# Fitting a minibinder to an ADF-H domain

Target, an ADF-H domain-containing protein from Marchantiales: MAQLASGIRLDLSDDCKSKFMDLRTKKHYRYIIYKIDEKSQQIVVEKAGATNESYDTFAACLPESDCRFGVFDLEFTTDDMCQKSKIFFISWSPDTSRIKAKMMYASSKDRCSHELSGLLNSNLQRIGFVSASEVDNQ

Starting minibinder, 71 residues: MKFLKKSPKKINENQDEPFRVELEVIGSDDDDEEPAKIVLPFSSKKNFVEFFDKYQEAIAKLFDEELKKNQ

Computed backbone of the complex, before any changes:
């Protein structure tokens, strides 16, 4: 893993994954902001927002001249009065950001979103569920 | 003349929307695991914050409608 700093995928820290699961399964967070920590060459949590924060607070926390990734859990009520939620991944890359930062975030973007979504679908959370879910996918 | 350039090249480096935000659905209650991805341009961070303030539910419903069409 140590050699991945050269524009190849950067790893998510364990804290990134833990907080993401807290957002999805325990509903402890409304949003999480991630950043690439250049010293450790990995993606780390910058901030995790509580469920009583507004969604525009998430948007306001994104820096005007730097890149971030973010996730937020958007709760809404459908027309038939069912409460639902969707988790969104955001890639925030202002043009005014440093070119190196834009390149690092662009090269890590798809892997970061895929690793987070994979925590819900395939590995730790889905292994027990997969024994039933894989049959139920119809 | 805000738009008047005979040669359409080196106007400004920001273009008109320096904040291009990629949104991707990566999890949903409906087990619709199909990721949907859109790119939304904004002229300022303030406009992005305003978008979340005013249209957050519309974003979710728009993706929900798109998933239904794909099923």
């Amino acid at each position: 893993m140590a050699q991945l700093a050269s524009g190849i995928r950067l790893d998510l820290s364990d804290d990134c994954k833990s907080k993401f699961m807290d957002l999805r399964t325990k509903k402890h967070y409304r949003y999480i902001i991630y950043k690439i920590d250049e010293k450790s060459q990995q993606i780390v949590v910058e901030k995790a927002g509580a469920t009583n924060e507004s969604y525009d607070t998430f948007a306001a926390c994104l820096p005007e001249s730097d890149c971030r990734f973010g996730v937020f859990d958007l709760e809404f009520t459908t027309d038939d009065m069912c409460q639902k939620s969707k988790i969104f991944f955001i890639s925030w890359s202002p043009d005014t950001s440093r070119i190196k930062a834009k390149m690092m975030y662009a090269s890590s973007k798809d892997r970061c979103s895929h690793e987070l979504s994979g925590l819900l679908n395939s590995n730790l959370q889905r292994i027990g569920f997969v024994s039933a879910s894989e049959v139920d996918n119809q | 003349m805000k738009f008047l350039k005979k040669s359409p090249k080196k106007i400004n480096e920001n273009q008109d929307e320096p904040f291009r935000v990629e949104l991707e659905v990566i999890g949903s209650d409906d087990d619709d695991e199909e990721p949907a991805k859109i790119v939304l341009p904004f002229s300022s961070k303030k406009n992005f914050v305003e978008f979340f303030d005013k249209y957050q539910e519309a974003i979710a419903k728009l993706f929900d409608e798109e998933l239904k069409k794909n099923q």

The binder's first strand pairs with the target backbone at Ile87, Phe89 and Ser91. Its helix lies across a largely hydrophobic target surface that includes Tyr55, Leu74, Phe76 and Phe88.

No experimental measurements are involved: all structures and binding effects are computational predictions. Each step makes substitutions in the template, the best design so far, and is compared with it. Residues belong to the binder unless marked as the target's.

## The paired strand and the loop beyond

Step 1. Glu24 pairs with the backbone of target Phe89 and hydrogen-bonds to target Ser113, while Val25 rests on target Phe88. Is E24M/V25P likely to hurt the interaction?

Result: Yes, predicted binding is worse, and no reliable bound arrangement emerges. Proline may distort the strand, but the two effects cannot be separated here.

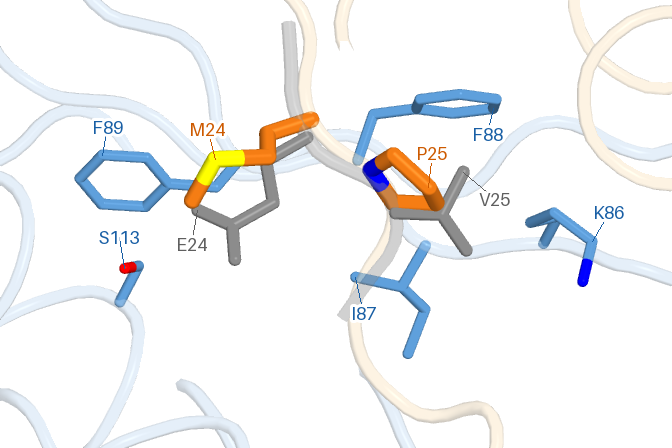
E24M/V25P beside target Lys86, Ile87, Phe88, Phe89 and Ser113, with old side chains gray, new ones orange and target residues blue. These views use one predicted model apiece and draw its polar contacts as dashes; a bond that most other predictions lack is treated as absent in the text.

Step 2. Loop residue Glu34 makes no lasting target contact. Is binding worse or better with E34I?

Result: Neither; predicted binding is about the same, and the template stays. Ile34 also remains clear of the target.

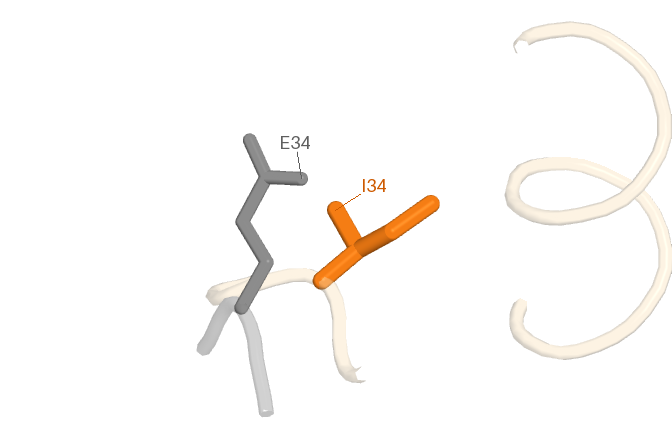
E34I, with no target residue close enough to draw.

## The helix and strand around target Phe88

Step 3. Gln56, in the helix, lies against target Tyr55. How would you characterise the impact of Q56M on the bound state?

Result: The bound state is predicted to be stabilised, and Q56M enters the template. Met56 reaches target Leu74 and Phe88, whose nonpolar surfaces probably suit it better than they suit a polar amide.

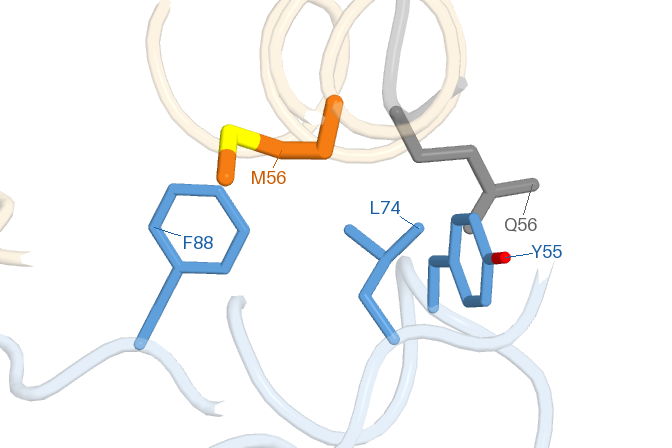
Q56M with target Tyr55, Leu74 and Phe88.

Step 4. In this template, Glu24 still bonds to target Phe89 and Ser113, and Val25 touches target Phe88. Could you tell me whether E24M/V25P is likely to hurt here?

Result: Yes, the modelled interaction weakens. Backbone pairing survives and Pro25 touches target Lys86 and Phe88, but the Ser113 bond disappears, as does Lys37's salt bridge to target Asp110. Either loss may contribute.

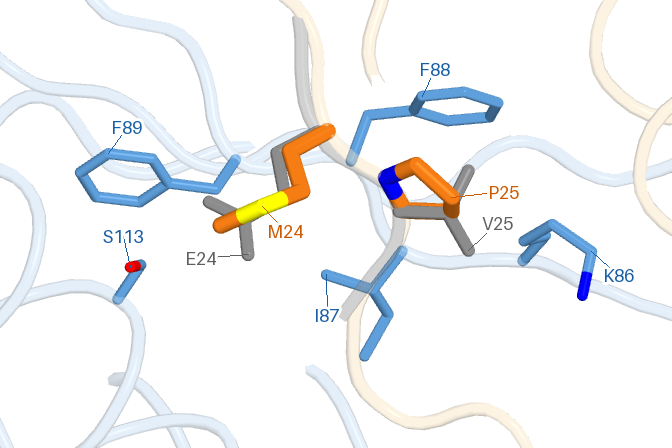
E24M/V25P with target Lys86, Phe88, Phe89 and Ser113.

Step 5. Loop residue Pro35 has no steady target partner. In the helix, Phe48 touches target Ala59, Leu62 and Trp92, and Ala60 touches target Phe76, Lys86 and Phe88. Is binding worse or better with P35N/F48Y/A60D?

Result: Far worse in the prediction, and the binder shifts. Asn35 stays free, Tyr48 keeps the same partners, and Asp60 forms a salt bridge with target Lys86. Placing that charge against target Leu74 may cost more than the bridge returns, though A60D is not tested alone.

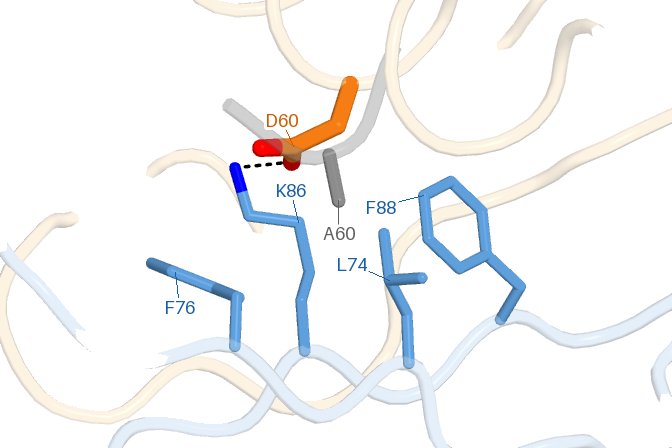
A60D with target Leu74, Phe76, Lys86 and Phe88.

Step 6. Glu24 bonds to target Phe89 and Ser113. What does E24M alone do to the bound state?

Result: The computed bound state is destabilised. Met24 keeps the backbone pairing and rests against target Ser113 without hydrogen-bonding to it, suggesting that a polar side chain is useful in this template.

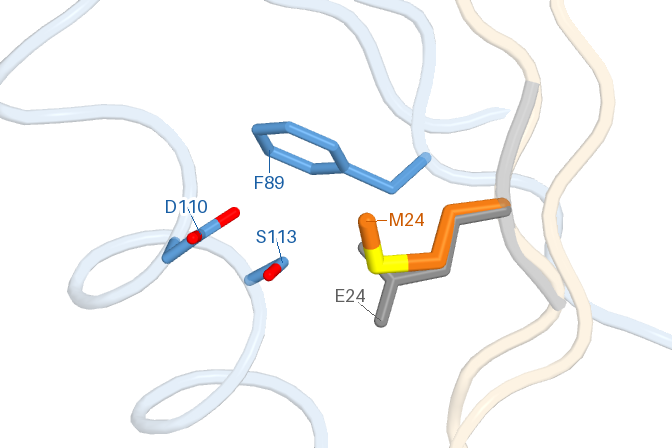
E24M with target Phe89, Asp110 and Ser113.

## Along the helix and across to the strand

Step 7. Glu66 and Asn70, near the helix end, have no steady target contacts. Is E66L/N70R likely to hurt the interaction?

Result: No, it is predicted to help, and both substitutions join the template. Neither new residue engages the target, so contacts do not explain the gain.

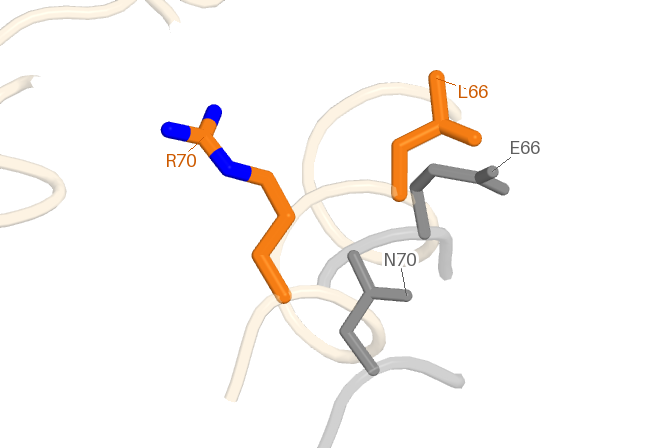
E66L/N70R, with no target residue near enough to show.

Step 8. Phe52, in the helix, nestles among target Tyr55, Phe58, Ala59, Phe72 and Ile90. Is binding worse or better with F52E?

Result: Predicted binding is far worse. Glu52 holds none of these contacts. The aromatic ring probably serves as an anchor, filling a hydrophobic hollow that offers little to a carboxylate.

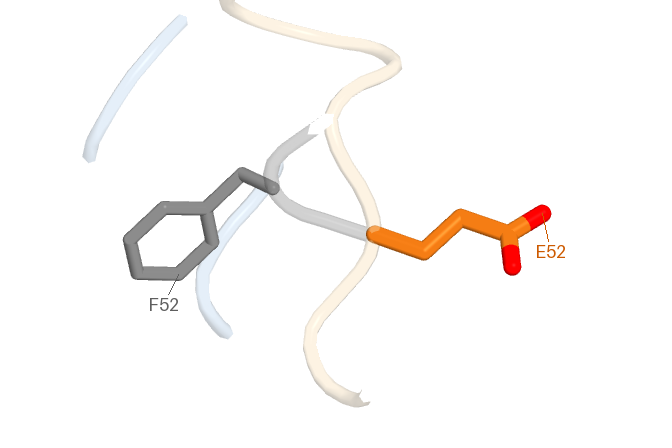
F52E, with the old binder laid onto the new pose and no target residue close enough to draw.

Step 9. Phe19, in the strand, touches target Glu64, Trp92 and Pro94, while helix residue Asp53 sits against the like charge of target Asp56. How does F19N/D53H affect the bound state?

Result: It is predicted to be greatly destabilised, with no dependable placement of the binder. Lost aromatic packing is a plausible cause, but His53 may also contribute.

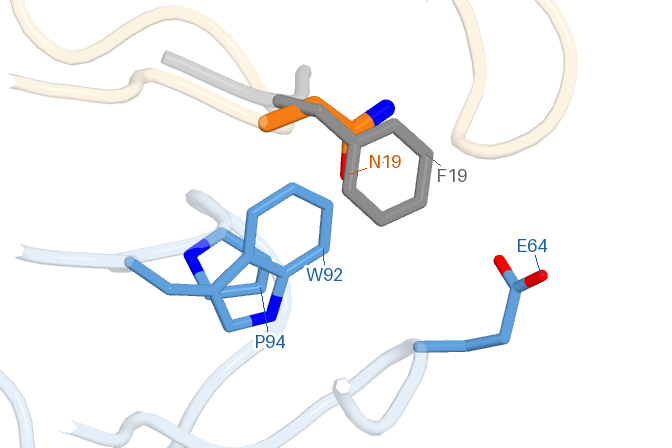
F19N with target Glu64, Trp92 and Pro94.

Step 10. Strand residue Val21 touches target Trp92, and Met56 touches target Leu74 and Phe88. Would you expect V21A/M56K to hurt the interaction?

Result: Yes, severely, according to the prediction. Ala21 still meets target Trp92, while Lys56 lies among target Tyr55, Phe72, Leu74 and Phe88. Burying its charge is probably costly, and the smaller Ala21 may pack less well.

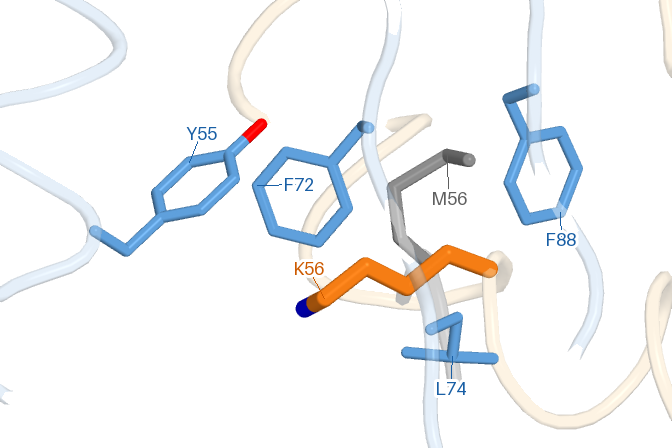
M56K with target Tyr55, Phe72, Leu74 and Phe88.

Step 11. Glu24 bonds to target Phe89 and Ser113, loop residue Asp30 grazes target Asn121, and Ala60 fits against target Leu74, Phe76, Lys86 and Phe88. Is binding worse or better with E24Y/D30T/A60F?

Result: Far worse as modelled, with no convincing bound arrangement. Phenylalanine may be too bulky for position 60, although the other substitutions could share responsibility.

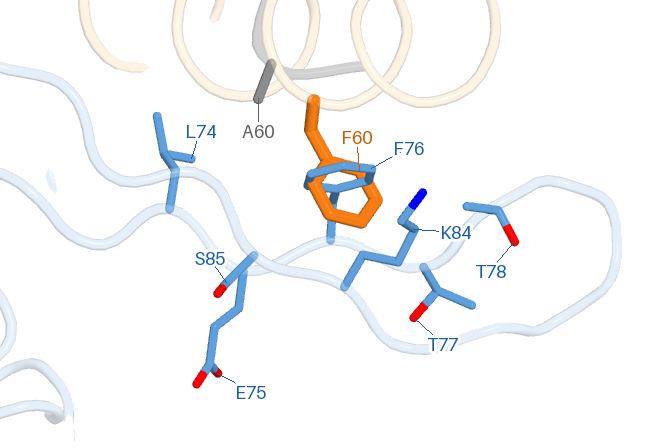
A60F laid onto the earlier design's pose, near target Leu74, Phe76, Lys84 and Ser85.

## The strand, its surroundings and the helix face

Step 12. Ser28 in the loop, Ala36 in the second strand and Leu66 in the helix all lack steady target contacts. What is the impact of S28G/A36L/L66E on the bound state?

Result: The modelled bound state is stabilised, and this becomes the template, with position 66 back to glutamate. Gly28 only brushes target Asn121 and the others stay clear, so contacts offer no evident explanation.

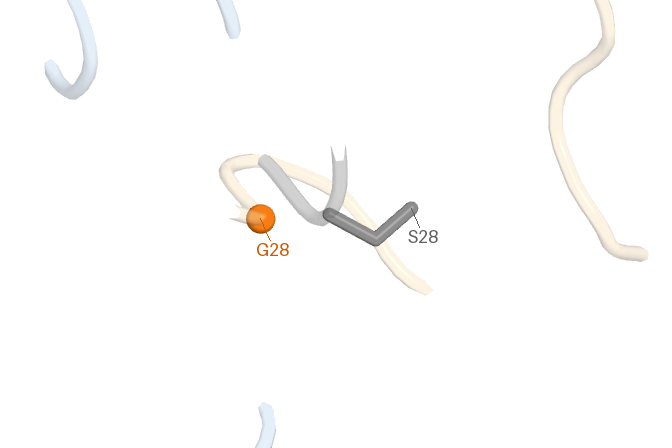
S28G, with no target residue within drawing distance.

Step 13. Glu24 bonds to target Phe89 and Ser113, Val25 touches target Lys86 and Phe88, and second-strand Ile38 has no steady target partner. Is E24M/V25P/I38V likely to hurt?

Result: Yes, weaker binding is predicted. Pro25 keeps valine's partners and Val38 stays clear. Losing the bond to target Ser113 and Lys37's bridge to target Asp110 may again matter.

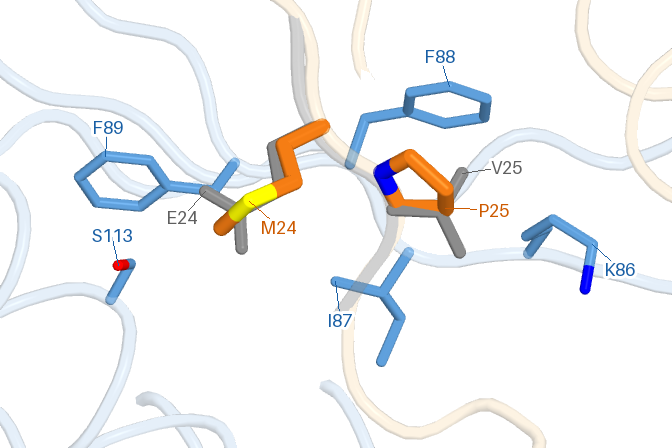
E24M/V25P near target Lys86, Phe88, Phe89 and Ser113.

Step 14. Glu24 and Val25 start from those same contacts, while helix residue Lys61 touches target Phe76 and bonds to the backbone of target Thr77. Is binding worse or better with E24M/V25P/K61E?

Result: Worse, by prediction. Met24 lies against target Phe89 and Lys109, but Pro25 only skims target Ile87 and Phe88, and Glu61 disengages. Both strand and helix appear to lose grip.

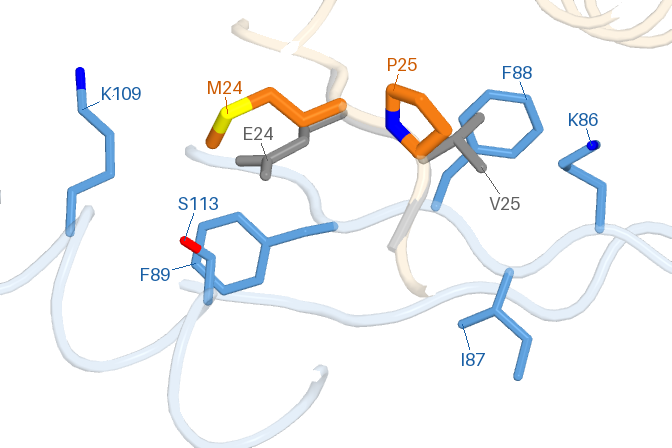
E24M/V25P with target Ile87, Phe88, Phe89, Lys109 and Ser113.

Step 15. Phe3, in the N-terminal loop, makes no lasting target contact, while Val25 touches target Lys86 and Phe88. How would you characterise the impact of F3K/V25P?

Result: The bound state is predicted to be destabilised. Lys3 stays clear, and Pro25 retains only target Phe88. With Glu24 intact, this suggests that proline's restricted backbone suits the strand poorly, though F3K could contribute.

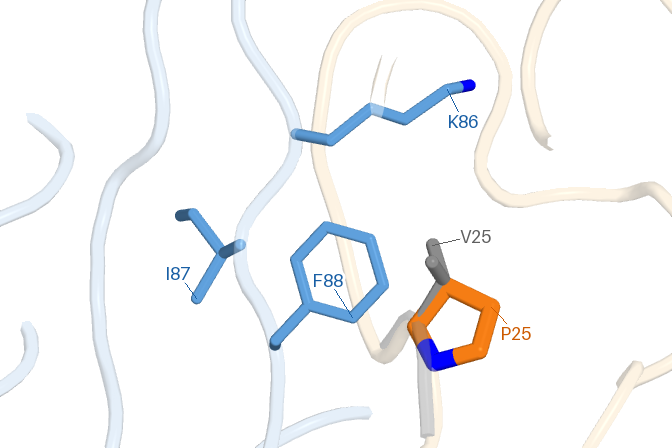
V25P with target Lys86, Ile87 and Phe88.

Step 16. Loop residue Pro8 has no steady target partner. Could you tell me whether P8I is likely to hurt the interaction?

Result: Yes, computed binding is worse. Ile8 does not engage the target either, and rearranged contacts around Gly27 do not clearly explain the decline.

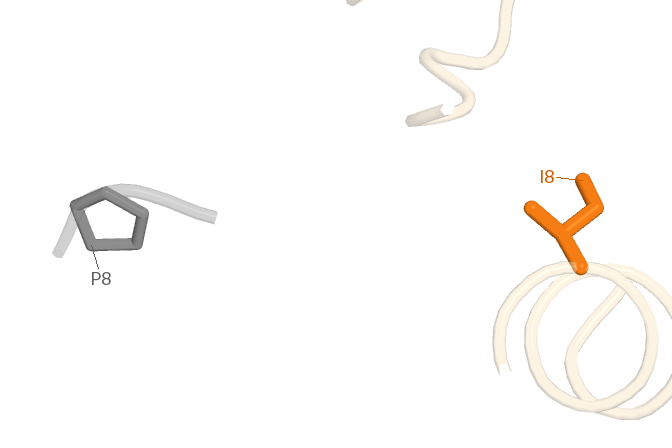
P8I, with the old binder laid onto the new pose and no target residue close enough to draw.

Step 17. Pro18, just before the strand, rests on target Asp95 and pairs with its backbone, while Met56 touches target Leu74 and Phe88. Is binding worse or better with P18G/M56E?

Result: Far worse in the model, and the binder shifts. Gly18 scarcely reaches target Asp95, and Glu56 meets target Tyr55 and Leu74 but leaves target Phe88. A looser loop and a charge on a nonpolar surface are both plausible causes.

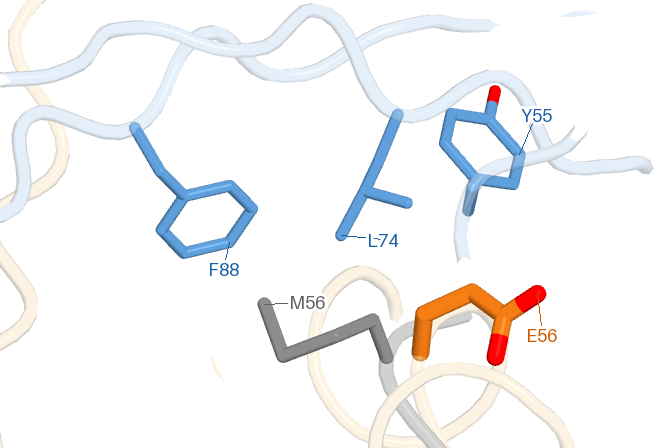
M56E with target Tyr55, Leu74 and Phe88.

Step 18. Glu24 bonds to target Phe89 and Ser113, while loop residue Glu33 has no steady target contact. How does E24M/E33Y affect the bound state?

Result: It is predicted to be about unaltered, and the template stays. Met24 keeps its backbone pairing but loses the bond to target Ser113, so that bond seems dispensable here. Tyr33 stays clear, and contacts do not explain the difference from E24M alone.

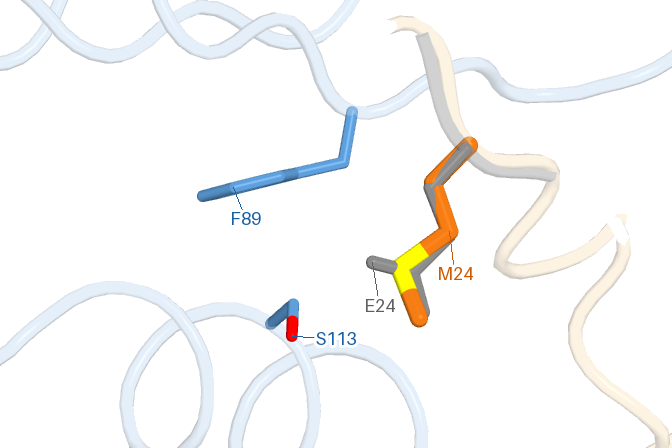
E24M with target Phe89 and Ser113.

## The whole interface

The best design comes from step 12 and carries S28G/A36L/Q56M/N70R. Its predicted binding is far better than the starting design's, and its interface is modelled with confidence.

Final sequence: MKFLKKSPKKINENQDEPFRVELEVIGGDDDDEEPLKIVLPFSSKKNFVEFFDKYMEAIAKLFDEELKKRQ

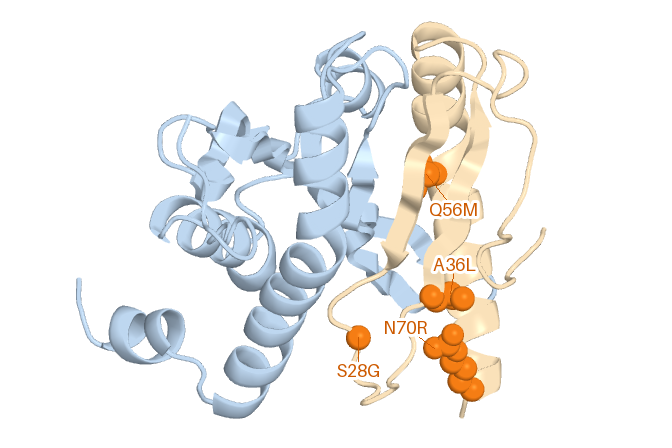
The final complex, with the target pale blue, the binder pale orange and side chains that differ from the start as orange spheres.

The predictions favor a regular strand whose residues 22, 24 and 26 pair with target Ser91, Phe89 and Ile87. Glutamate is the safer choice at 24 and valine at 25, while Phe19 and Val21 cover target Trp92.

On the helix, they favor aromatic Phe52, flexible nonpolar Met56 and probably a small residue at 60. Single substitutions support the first two, whereas the evidence at 60 comes only from combinations. Salt bridges flank this core, joining Glu22 to target Lys109, Lys37 to target Asp110, and Asp64 to target Lys84 and Lys86.

The predictions argue against charge at 52 and, from combined substitutions, against charge at 56 or 60, bulk at 60, proline at 25 and loss of the aromatic ring at 19.